The target was a WXG100 family type VII secretion target from an unclassified Micromonospora.

Target sequence: MAITDITPDDVEAAADNHDAAEQDLDKQRTGLDQTVNDLYAANSGVLMETLNKVQDEWSTDMIGILKLLDDCEQYLRDCKTELERLNQEQGESLS

Starting minibinder sequence: MNKKFKLPIIKRLEAIEEPVLKQQRAMDKKIEYLEEEFEYGDPDDDDDDYDNFDIVLPVFKVIQKTLEGVLSFLRRQRKDIEKLLE

This is the structural model for those sequences.
């Protein structure tokens, strides 16, 4: 008779947390890209070339991490939908 | 549900954590290199790279802090999901 340990609302909240983290991380990524582009345009030298290369690599890797966060968010939303379906089936069986 | 949904969620969080940890280690090495190459070098050399060190190092540390924030989020989320099943 255990209905579930996780409710659909709890899963929805977890998915919303992933979405918020994804949005915040993407804003940090694009903001830092802009900052580095401005610095690279105003400065020269080996360290500035290194900064530009490191930022490009980091930004690319962060896009991959953002995709993984998005995949996790979608999985959590699919879990919510499945929990709602199971809860409806249990209610229908009792009626 | 609980085991049907819990394990796949935990595995997805671990899969995100791995590339973040890899990037954190790479960034730590880049910061260590910069500090060894430029902080302990000859500051009286009028090389423009020594001036740029004060610009570049803080940017690398912002990246490092961002990665730490992502790791903290992933670990907190994992704990929250594990608590939901207690």

All structures were predicted, and the binding outcomes were computed from them rather than measured.

## Step 1: Q77L

After Q77L, the binder showed a large loss in predicted affinity relative to the starting design. In binder helix 2, Q77 had hydrogen-bonded to target H18 and the backbone of target A14. Leucine cannot form these bonds, which may explain why the variant could not be placed reliably on the target.

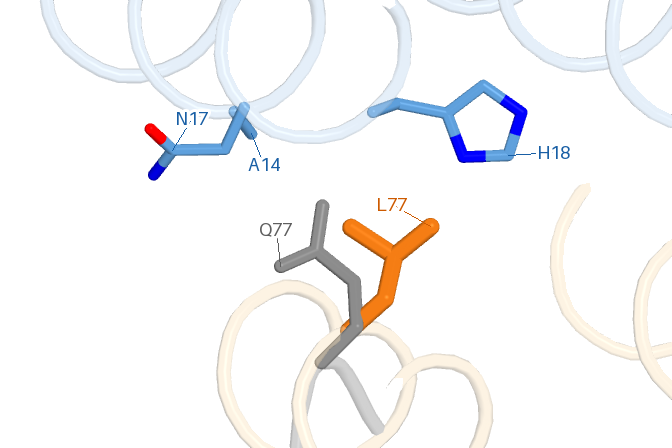
Q77L beside target A14, N17 and H18, with the old side chain gray, the new one orange and target residues blue. Each close-up shows one of several predicted models, with close polar atoms joined by dashes; some don't hold up in repeat predictions, and the text doesn't count them.

## Step 2: V20W

Within the binder, V20W sharply decreased predicted affinity. V20, in helix 1, had rested against target I65, whereas the variant had no dependable binding geometry. The indole ring was probably too bulky for this space.

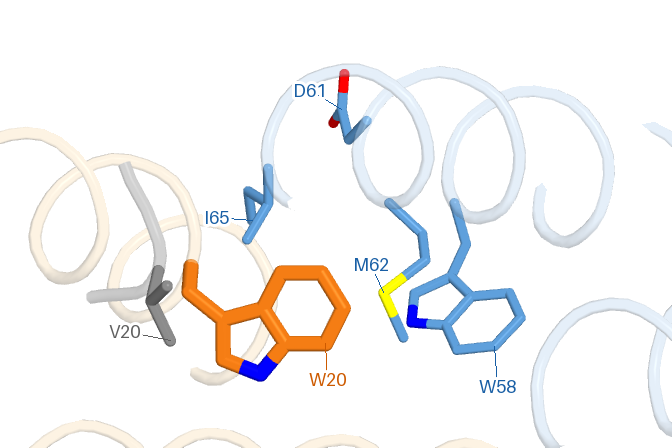
V20W beside target W58, D61, M62 and I65.

## Step 3: F38R

F38R was predicted to be affinity-reducing. F38, in binder helix 1, had covered target L47, but arginine found no lasting partner. New contacts from binder F53 to target L47 and binder I55 to target M48 apparently did not compensate for exchanging a hydrophobic ring for a charge.

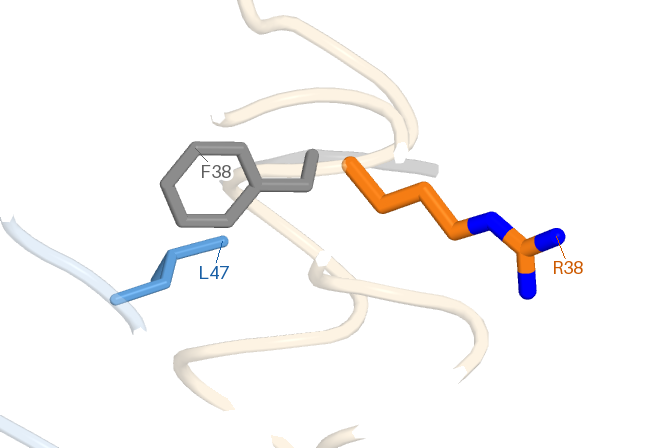
F38R beside target L47.

## Step 4: V56L

After V56L, modelled affinity was about level with the starting design, which remained the current lead. The helix 2 leucine kept valine's contacts with target L47 and L51 and added T50. Among other shifts, binder K30 left target V54 for a salt bridge with target E57, while binder F38 and D49 lost target L47. These gains and losses may have cancelled.

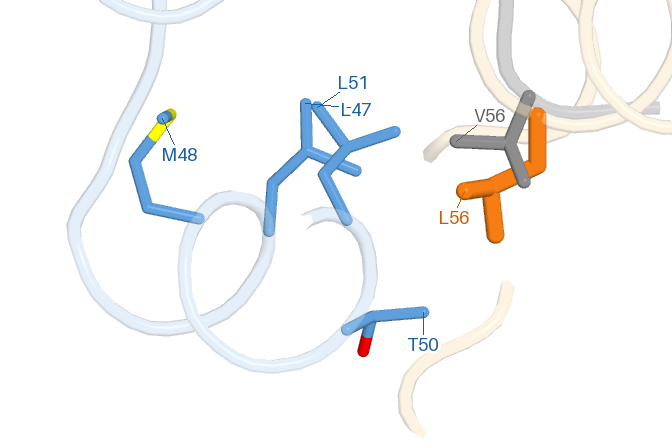
V56L beside target L47, M48, T50 and L51.

## Step 5: V70L

The V70L substitution increased predicted affinity, and the variant became the current lead. In binder helix 2, valine had sat against target L25, whereas leucine lightly brushed target L25, I65 and L69. The longer side chain may have better spanned the hydrophobic space between the target helices, although such faint contacts do not fully explain the gain.

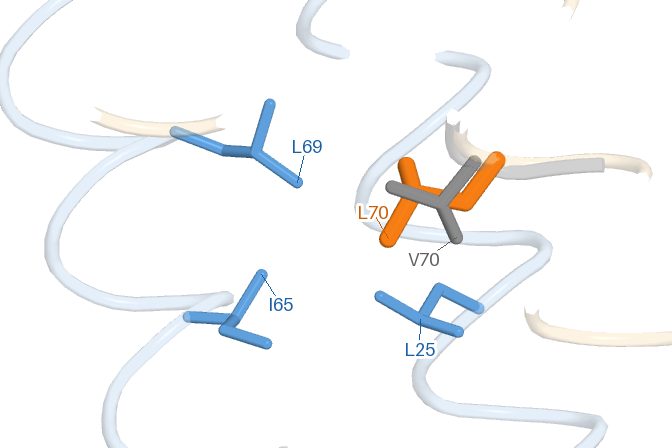
V70L beside target L25, I65 and L69.

## Step 6: L74I

L74I was computed to be roughly affinity-neutral and was not kept. L74, in binder helix 2, had only grazed target L69, and isoleucine made no persistent contact. Binder D49 also lost contact with target V46. Neither interaction appeared to contribute much.

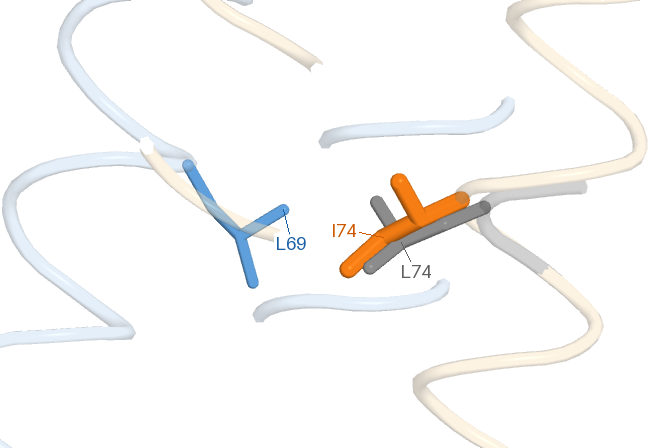
L74I beside target L69.

## Step 7: I55W

After I55W, predicted affinity fell far below that of the current lead. I55, in binder helix 2, had nestled against target L39 and M48, but tryptophan yielded no trustworthy model of the complex. A site suited to a compact aliphatic group probably could not accommodate the large, rigid ring.

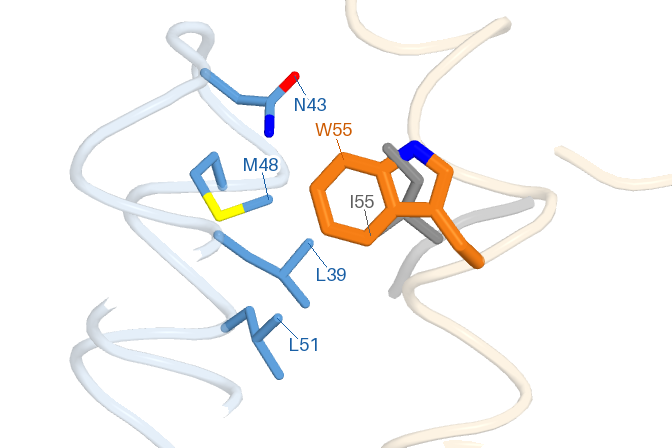
I55W beside target L39, N43, M48 and L51.

## Step 8: V20L

The V20L substitution left expected affinity essentially unaltered and was set aside. Leucine preserved the helix 1 contact with target I65, which binder I16 now also reached, while binder Q77 lost its hydrogen bond to the backbone of target A14. Position 20 thus seemed to tolerate modest enlargement, though not tryptophan.

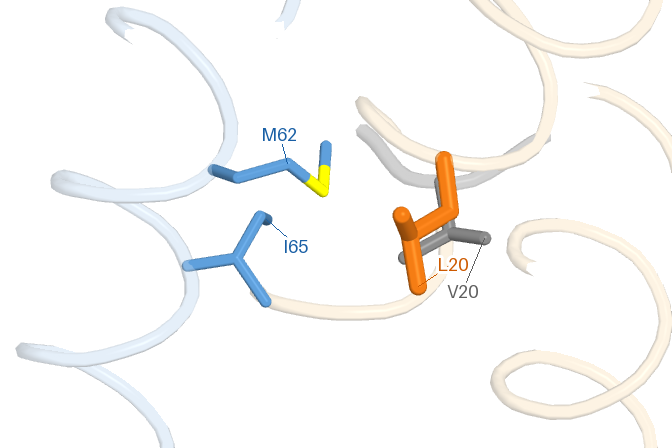
V20L beside target M62 and I65.

## Step 9: N2S

N2S was approximately affinity-neutral in the prediction and was not adopted. In the binder's N-terminal loop, N2 had touched target D5 and hydrogen-bonded to the backbone of target I6. The shorter serine only skimmed I6, and binder L84 lost its contact with that residue, suggesting that this target loop offered little anchorage.

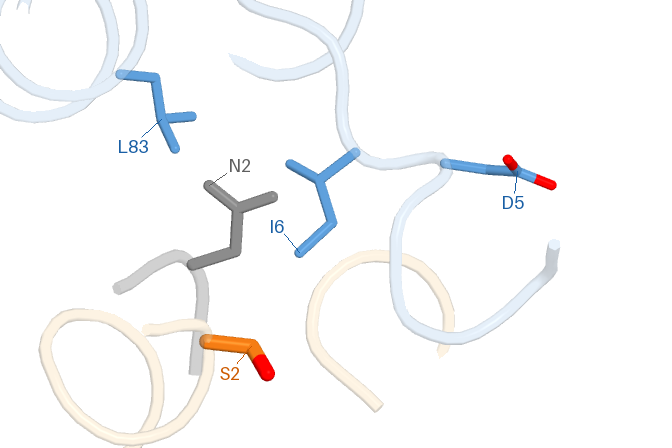
N2S beside target D5, I6 and L83.

## Step 10: P19I

After P19I, the binder showed a large gain in predicted affinity and became the current lead, retaining V70L. In helix 1, proline had contacted target I65, whereas isoleucine lay against both I65 and D61. Binder M1 also settled onto target C79, E82 and L83, while binder F5, V20 and D49 lost contact with target L83, I65 and V46, respectively.

Isoleucine offers more hydrophobic surface and restores the backbone amide hydrogen that proline lacks. Closer packing and a more regular helix may therefore both have contributed.

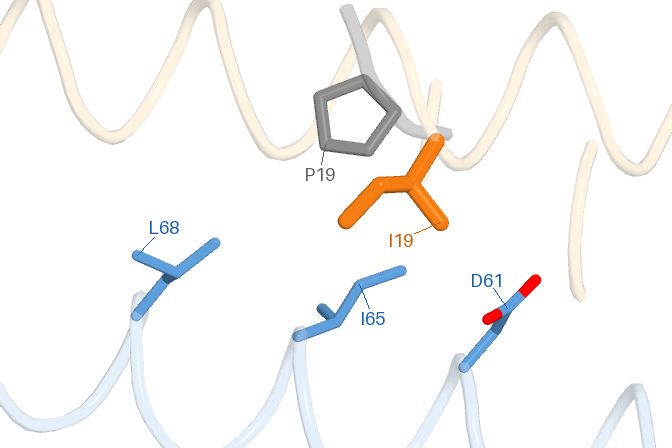
P19I beside target D61, I65 and L68.

## Step 11: F60Y

Within binder helix 2, F60Y made little difference to computed affinity and was not kept. Both rings contacted target L51 and V54, so the added hydroxyl seemed to bring no benefit. Binder M27 replaced binder K30 against target V54.

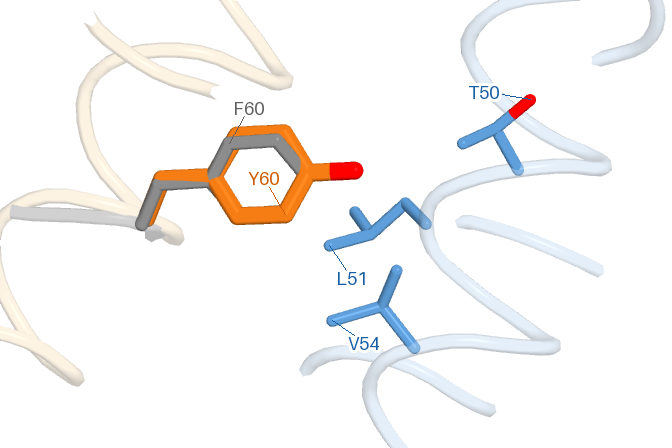
F60Y beside target T50, L51 and V54.

## Step 12: A26I

A26I was modelled as about affinity-neutral, leaving the current lead in place. Neither residue at this helix 1 position engaged the target consistently, so the extra hydrophobic surface probably went unused. Target V54 again exchanged binder K30 for M27.

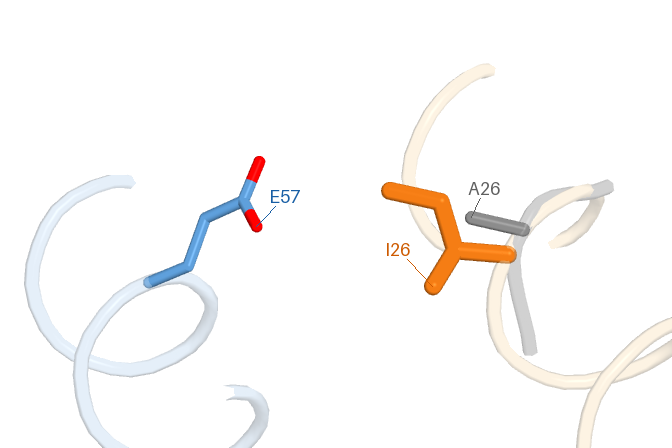
A26I beside target E57.

## Step 13: F60L

After F60L, the binder showed near parity in predicted affinity with the current lead, which was retained. Leucine reached target L51 and V54 only marginally compared with phenylalanine, while binder M27 gained contact with V54. An aromatic ring appeared dispensable here, perhaps because the methionine compensated.

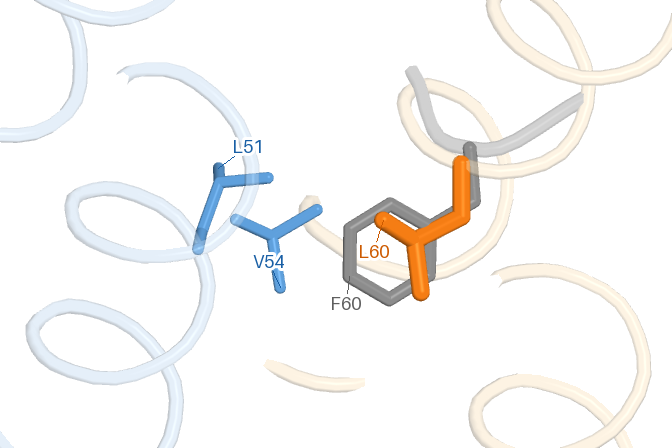
F60L beside target L51 and V54.

## Step 14: F5Y

The F5Y substitution did not appreciably alter modelled affinity and was not carried forward. In the binder's N-terminal loop, tyrosine met target Y75, D78, C79 and E82 as phenylalanine had, although binder M1 lost target C79. The shared ring probably supplied the useful interaction.

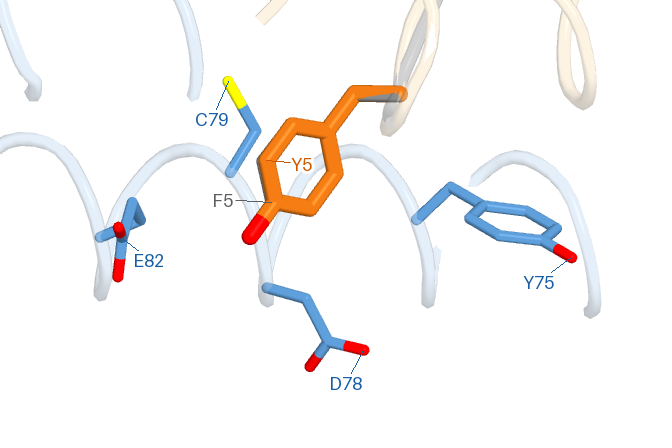
F5Y beside target Y75, D78, C79 and E82.

## Step 15: V59D

The prediction classed V59D as affinity-reducing. V59, in binder helix 2, had contacted target L51, whereas aspartate lay against target L32. Binder N52 lost its hydrogen bond to the backbone of target S44 and its contacts with target L47 and M48, although binder M27 gained target V54. A carboxylate among leucines is costly to desolvate and probably unsettled this region.

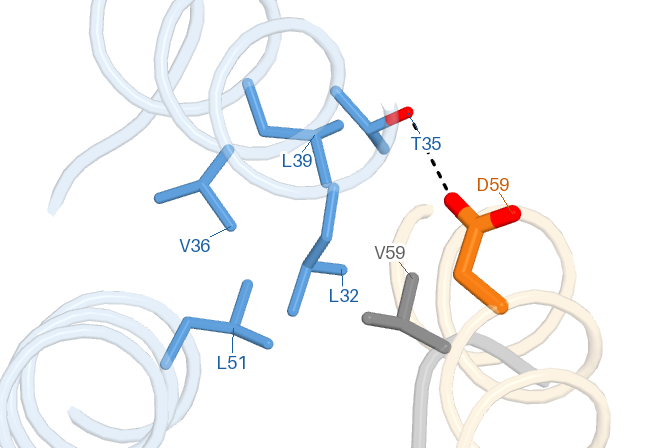
V59D beside target L32, T35, V36, L39 and L51.

## Step 16: T66S

After T66S, expected affinity roughly matched that of the current lead, which stood. Serine preserved the helix 2 hydrogen bond to target Q28 but gave up threonine's packing against target Q28 and W58, and binder M1 lost target C79. The threonine methyl group therefore seemed to matter little.

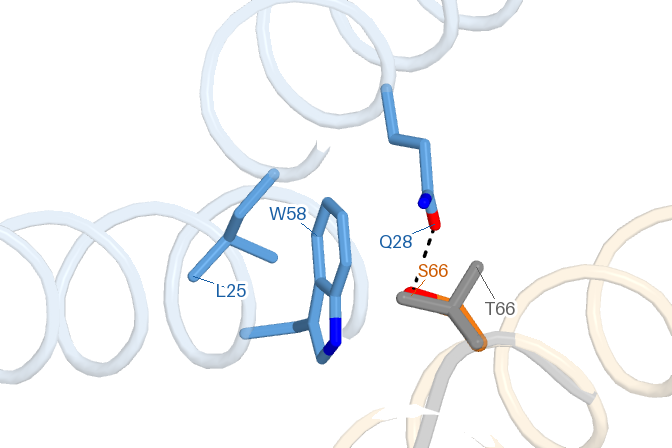
T66S beside target L25, Q28 and W58.

## Final design and target preferences

The best design combined V70L and P19I, and its predicted affinity was far above that of the starting design.

Final sequence: MNKKFKLPIIKRLEAIEEIVLKQQRAMDKKIEYLEEEFEYGDPDDDDDDYDNFDIVLPVFKVIQKTLEGLLSFLRRQRKDIEKLLE

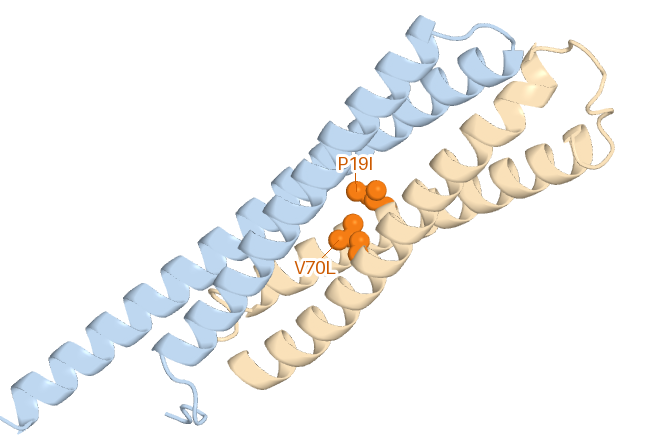
The final complex, with the target pale blue, the binder pale orange and the substituted binder side chains I19 and L70 as orange spheres.

The predictions favored a hydrophobic face spread over both binder helices. In helix 1, I9, I16 and I19 followed the target surface from L76 to D61, with isoleucine much preferred to proline at position 19. In helix 2, I55, V56, V59, F60 and I63 covered target L32, L39, L47, M48, L51, V54 and W58, and leucine was preferred to valine at binder position 70, near target L25 and I65.

Polar contacts complemented this face. Glutamine was strongly favored over leucine at binder position 77, opposite target H18. Binder R12 formed a salt bridge with target D71, and binder Q23 and N52 hydrogen-bonded to target D61 and the S44 backbone, respectively, although these positions were never varied. The models accepted phenylalanine or tyrosine at binder position 5, valine or leucine at 20 and 56, phenylalanine, tyrosine or leucine at 60, and threonine or serine at 66.

The predictions disfavored tryptophan at binder positions 20 and 55, and charged replacements for the hydrophobic residues at 38 and 59. Overall, they favored moderately sized aliphatic side chains against the target's nonpolar surface, with hydrogen bonding preserved at target H18.